Tuning a minibinder against a SpoIIAA-like protein

The target is a SpoIIAA-like protein from Pontibacter.

Target sequence: MLSVHKNQEQLVHSSDYLEIKVNVKDRVLISDWQGWLDTTKGHSGCTKILELVNEFKITKILNDNSKVTGHSGDTTWMAKVWTPGLREAGVQYFAWVYSYEFFTQLEIDNTIDRSTGIAMRTFFIQEDARQWLQQF

Starting binder: GKLEFTPEEEELLDKIEKLGKEVAKENGINYKKMFPITRENGDEYFGTAMELLIYRYPRLNDLYKYMTPKQREKDLEIDATLKRLYKQQ

The predicted pose of the binder on its target:
């Protein structure tokens, strides 16, 4: 269960489409995406997340798409390469906060349905995702 | 031409409108400003009922933080139904 010390987040990556924070004590990575995400941005951001997961020994991810306005993602690559990579690196729990954009939500659902070995849940707001991750 | 709705699409639109109006009224939010395109004028903007549904439903996401737990259950049922209907096309 996450403790009352979750206020120790540090910014470890920042770009025009992705900010990543880490709570080292609780082993939580928070990825805050925004804007239109083409395949290049998606791959680059996901790769950076995996690097930081390995660096900080992350076991819990909060992936926030609530500011994403659309994307042209590669759900096959995400399900067959990225999420297995996260599992191998030790990620056990993955909270996915939806974009408001309908087709982006469908791609998130597709990725989750095709991923295995990580406990994944979707949320409409970040606060609910944080509460869920606090249980572990 | 006028948009044609299946009975399931009509029922889903009714649920979206009812829930959205309820949440907006309870929180002092102007529902009509958030949902200016309706089933009555939707053929001016869209070619199918599904396109109108895909336009109207995401606006409930803006209201989600104001919803009670029971209203959120209804929203999740609407979400699941819309995604199922879309995939059946």

All structures and changes in binding described here come from computation, not measurement.

What does Asp75→Phe do in the binder's third helix, where the aspartate only grazes target Phe124?

Prediction: The mutant is expected to bind far more tightly and becomes the working design. Phe75 packs against Phe124, which probably prefers an aromatic neighbor to a charged one. Binder Leu53 also replaces Ile54 against target Phe102 and Phe103.

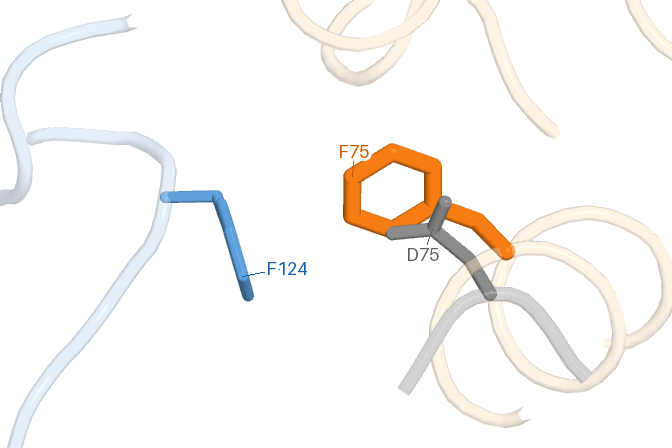
Asp75→Phe beside target Phe124, with the old side chain gray, the new one orange and the target blue. Only one of the repeated predictions is pictured each time, with dashes for its possible hydrogen bonds; the text follows the consensus of the predictions, so the two can differ.

What about Glu4→Lys, at a loop position with no lasting target contact?

Prediction: The mutation is neutral in the calculation and is not kept. Lysine also stays clear of the target.

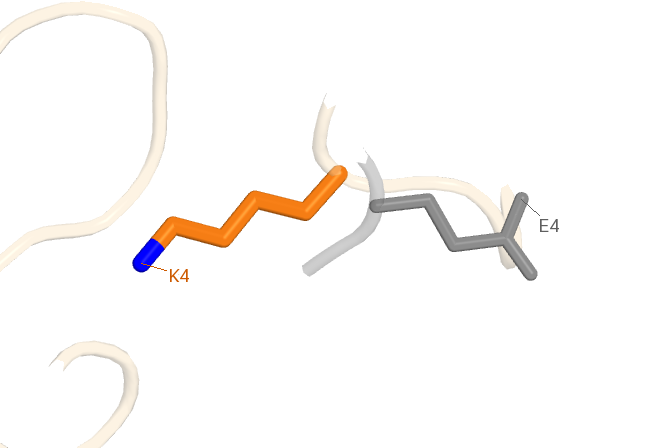
Glu4→Lys, with no target residue close enough to draw.

In the third helix, Arg72 forms a salt bridge with target Asp128. How does Arg72→Ala fare?

Prediction: It ranks far worse, and the binder cannot be placed reliably on the target. Alanine cannot supply the charge pair, on which this version of the design seems to depend.

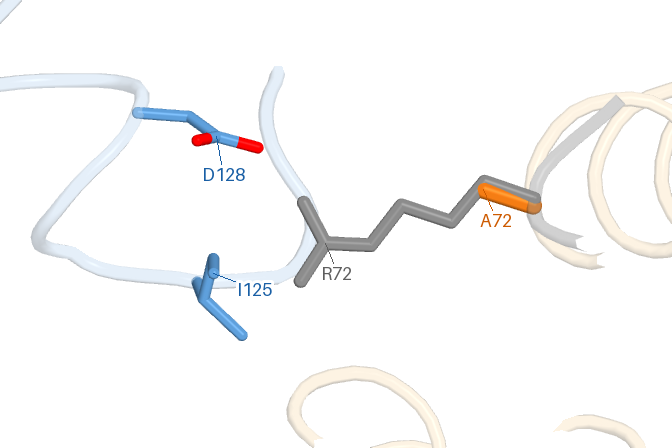
Arg72→Ala overlaid on the earlier pose, with target Ile125 and Asp128.

In the second helix, Tyr57 lies against target Phe102 and hydrogen-bonds to Gln105, while binder Lys65 brushes target Ile125. What happens with Tyr57→Lys plus Lys65→Phe?

Prediction: Predicted affinity decreases sharply. Lys57 merely skims target Phe124, and Phe65 makes little contact with Ile125. Losing the tyrosine's packing and hydrogen bond is a plausible cause, but either mutation could be responsible.

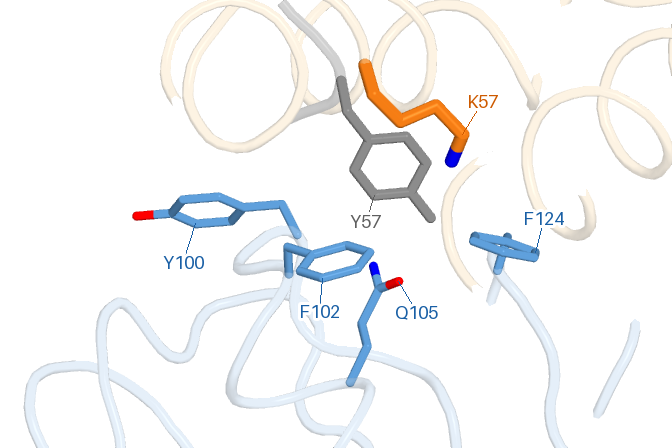
Tyr57→Lys with target Tyr100, Phe102, Gln105 and Phe124.

Binder Lys33 sits in a loop without a steady partner on the target. What follows from Lys33→Asp?

Prediction: The mutant ranks about the same and is set aside. Aspartate finds no partner either, so the charge here seems unimportant.

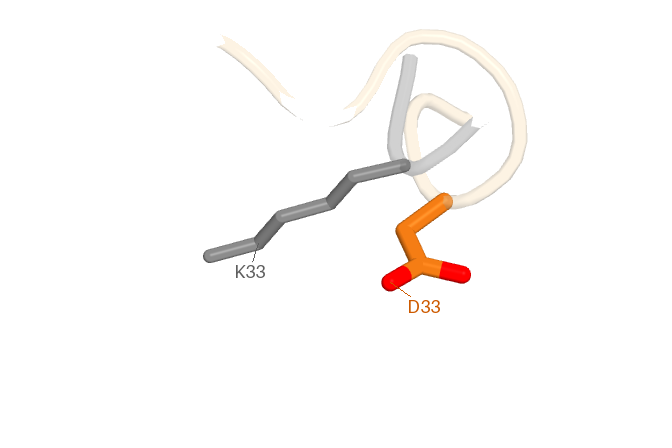
Lys33→Asp, with no target residue within drawing range.

What if Arg72→Tyr puts a ring in place of the salt bridge to target Asp128?

Prediction: The calculation disfavors it. Tyr72 makes only glancing contact with target Phe124 and Asp128, apparently too little to replace the charge pair.

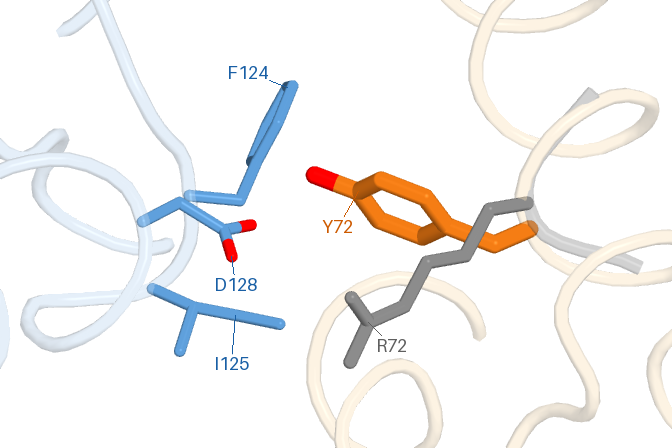
Arg72→Tyr with target Phe124, Ile125 and Asp128.

And Arg72→Lys, which offers target Asp128 a different positive side chain?

Prediction: This mutant is predicted to bind more weakly. Lys72 hardly reaches Asp128, suggesting that the bridge needs arginine's length and broad guanidinium group as well as its charge.

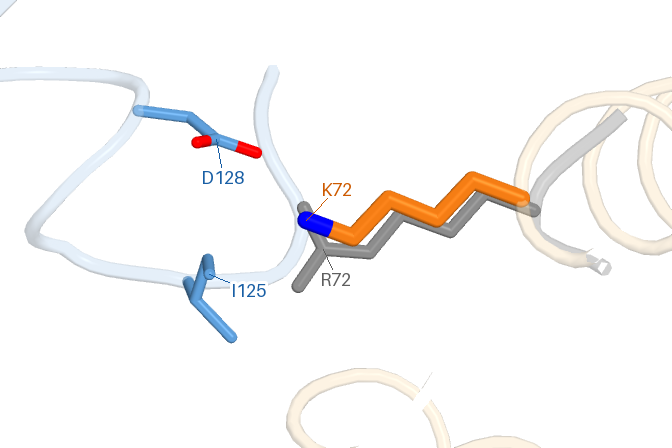
Arg72→Lys with target Ile125 and Asp128.

Second-helix Asp62 grazes target Tyr100, and third-helix Leu82 rests on target Phe102. How do Asp62→Pro and Leu82→Tyr perform together?

Prediction: The pair is strongly disfavored, and no reliable bound arrangement emerges. Proline may distort the helix, or tyrosine may crowd Phe102, but their effects cannot be separated.

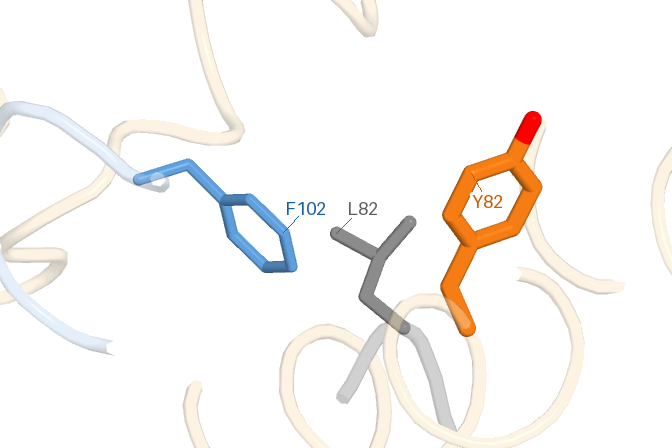
Leu82→Tyr overlaid on the earlier pose, with target Phe102.

Tyr64, in the second helix, presses against target Phe124 and Ile125. What does Tyr64→Arg do?

Prediction: Computed affinity decreases greatly, and the binder's placement becomes uncertain. A flexible, charged side chain is probably a poor substitute for a ring on this nonpolar patch.

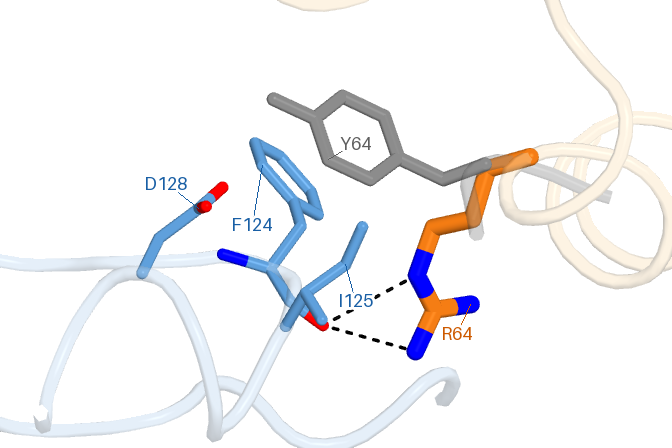
Tyr64→Arg with target Phe124, Ile125 and Asp128.

What comes of Tyr57→Leu, given the tyrosine's contacts with target Phe102 and Gln105?

Prediction: The mutant ranks worse. Leucine still meets Phe102 but loses both the packing and the hydrogen bond with Gln105, so hydrophobicity alone seems insufficient here.

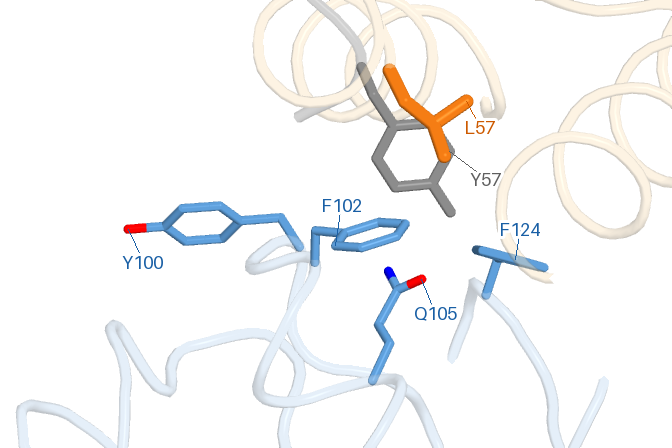
Tyr57→Leu with target Tyr100, Phe102, Gln105 and Phe124.

Binder Lys65 touches target Ile125 only lightly. How does Lys65→His compare?

Prediction: It is predicted to bind much more weakly. His65 has no steady target contact, and packing shifts around target Phe102 and Phe103, but the contacts do not explain so large a loss. The working design still carries only Asp75→Phe.

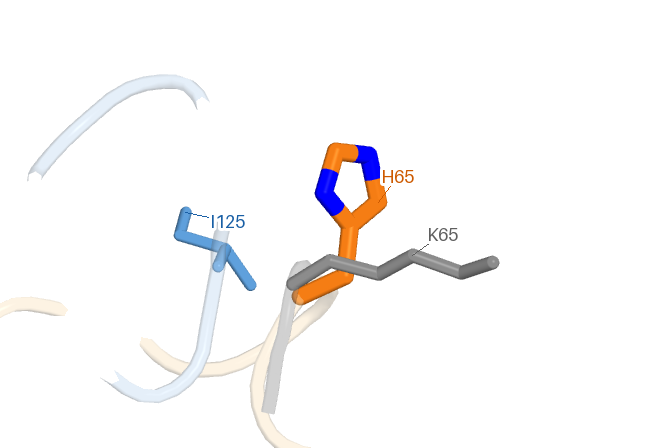
Lys65→His with target Ile125.

In the second helix, Pro58 leans on target Tyr100, which binder Asp62 just brushes. What is the effect of Pro58→Val with Asp62→Lys?

Prediction: Predicted affinity increases, and both mutations join the working design. Lys62 lies against Tyr100, while Val58 lightly touches it and target Phe102. Elsewhere, binder Ile54 returns to Phe102 as Leu53 leaves, and binder Lys83 regains target Leu106 and a salt bridge to Asp109. Removing proline may steady the helix, and lysine's long chain may suit the ring, but neither mutation is tested alone.

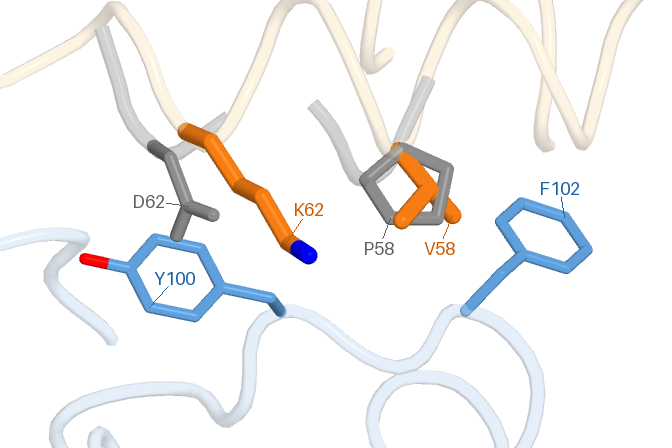
Pro58→Val and Asp62→Lys with target Tyr100 and Phe102.

Third-helix Asp79 sits against target Phe124. What happens when Asp79→Arg reverses its charge?

Prediction: The mutant is predicted to bind more tightly and becomes the working design. Arg79 keeps the Phe124 contact, packs against target Tyr98, hydrogen-bonds to Tyr98 and Gln105, and forms a salt bridge with Asp109. Target Gln105 also trades its hydrogen bond with binder Lys83 for one with binder Asn61. Arginine likely fits because its stem can lie along aromatic rings while its tip reaches polar partners.

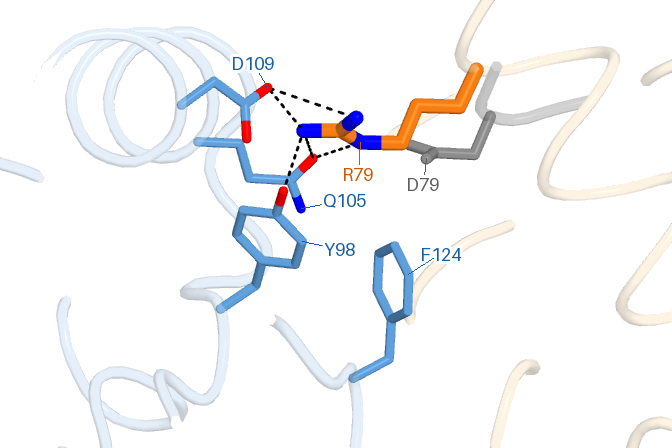
Asp79→Arg with target Tyr98, Gln105, Asp109 and Phe124.

Besides that hydrogen bond, second-helix Asn61 contacts target Tyr100 and Phe124. Where does Asn61→Gly rank?

Prediction: It ranks about level, and asparagine stays. Glycine loses all these contacts, so they may contribute less than the structure suggests.

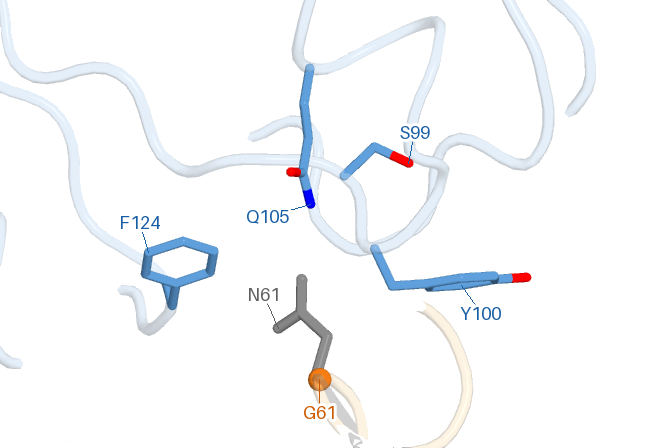
Asn61→Gly with target Ser99, Tyr100, Gln105 and Phe124.

What about Asn30→Asp, at a binder loop position that makes no sustained target contact?

Prediction: Modelled affinity is essentially unchanged, and the mutation is left out. The new charge makes no contact either and is probably too distant to matter.

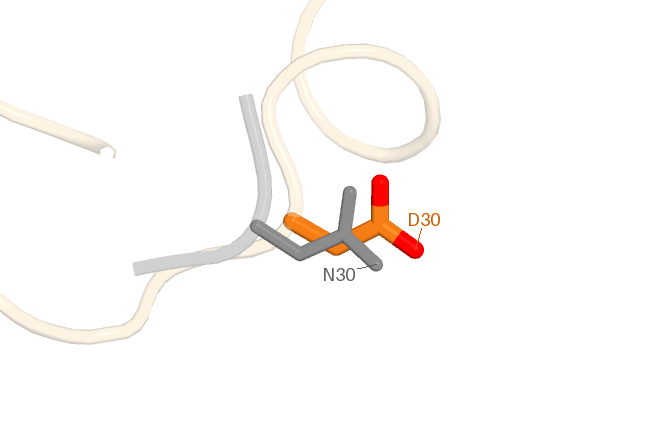
Asn30→Asp, with no target residue near enough to show.

Binder Arg72 still pairs with target Asp128. What does Arg72→Ala do in the present working design?

Prediction: This time it is predicted to be neutral, although alanine has no steady target contact. The mutations since adopted at 58, 62 and 79 may anchor the binder well enough to make the bridge dispensable. Arg72 is retained.

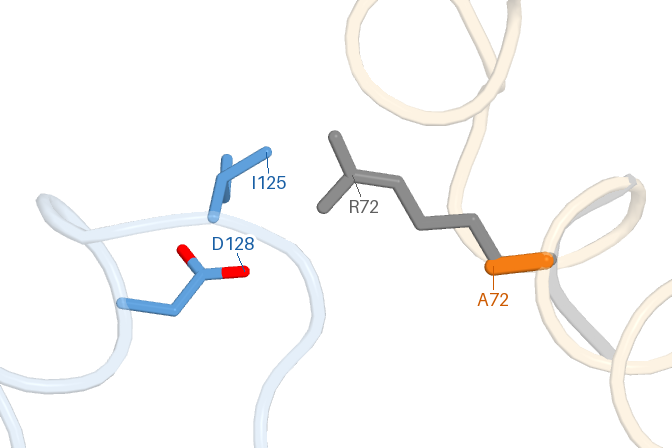
Arg72→Ala with target Ile125 and Asp128.

How does Asn61→Gln fare alongside Arg72→Lys, when the asparagine meets target Tyr100, Gln105 and Phe124 and the arginine bridges to Asp128?

Prediction: The calculation shows no clear preference, and neither mutation is adopted. Gln61 keeps the asparagine's contacts and adds a hydrogen bond to the backbone of target Ser99, while Lys72 scarcely meets Asp128. The effects could cancel, though the glycine and alanine results suggest that both positions are now tolerant.

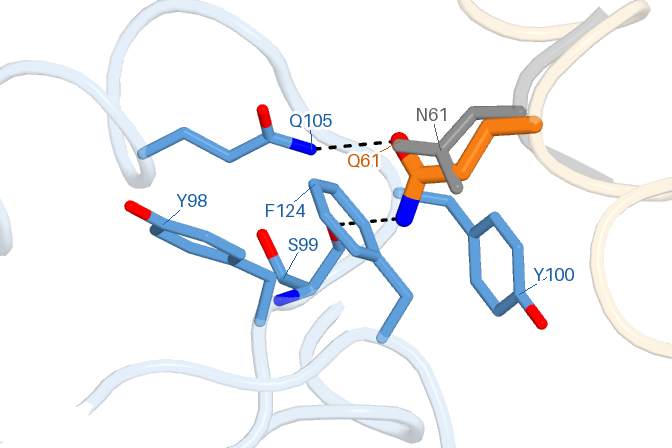
Asn61→Gln with target Tyr98, Ser99, Tyr100, Gln105 and Phe124.

Binder Val58 now rests against target Tyr100. What does Val58→Leu change?

Prediction: Expected affinity stays about the same, so valine remains. Leucine packs against the same ring, and its extra carbon seems to add little.

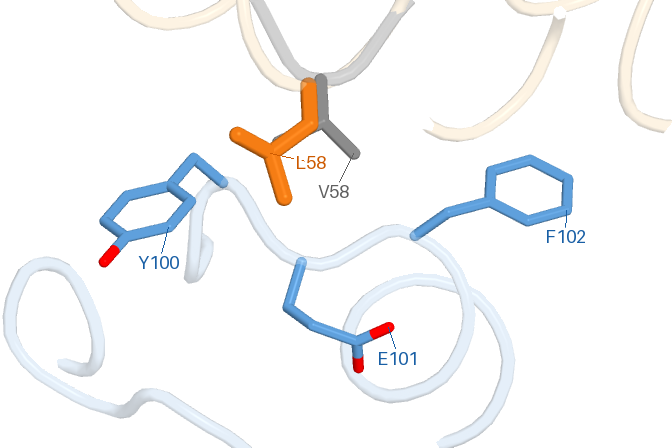
Val58→Leu with target Tyr100, Glu101 and Phe102.

The best design overall carries Pro58→Val, Asp62→Lys, Asp75→Phe and Asp79→Arg. Its interface is modelled with confidence, and it is predicted to bind far more tightly than the start.

Final binder: GKLEFTPEEEELLDKIEKLGKEVAKENGINYKKMFPITRENGDEYFGTAMELLIYRYVRLNKLYKYMTPKQREKFLEIRATLKRLYKQQ

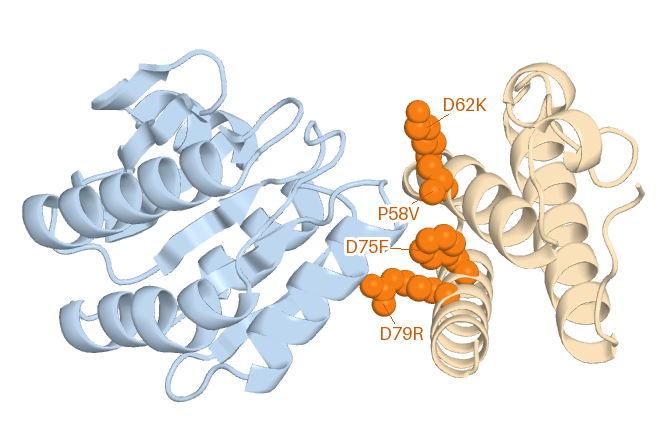
The final complex, with the target pale blue, the binder pale orange and side chains that differ from the start as orange spheres.

The predictions favor a binder whose second and third helices cover the target's exposed aromatic residues. Around target Phe124, they favor rings at binder positions 64 and 75, beside Leu76, and an arginine at 79 that reaches target Tyr98, Gln105 and Asp109. Tyrosine is preferred at binder position 57, where it spans target Phe102 and Gln105. Binder Ile54, Leu82, Lys83 and Tyr86 cover the target patch formed by Phe102, Phe103 and Leu106, though none is tested alone. Near target Tyr100, the favored combination is valine or leucine at 58 with lysine at 62.

Arginine at binder position 72 matters before the rest of the interface is reinforced, while position 61 and the distant loops tolerate the changes tried. The calculations argue against replacing binder Tyr57, Tyr64 or Lys65, against aspartate at 75 or 79, and against combining proline at 62 with tyrosine at 82.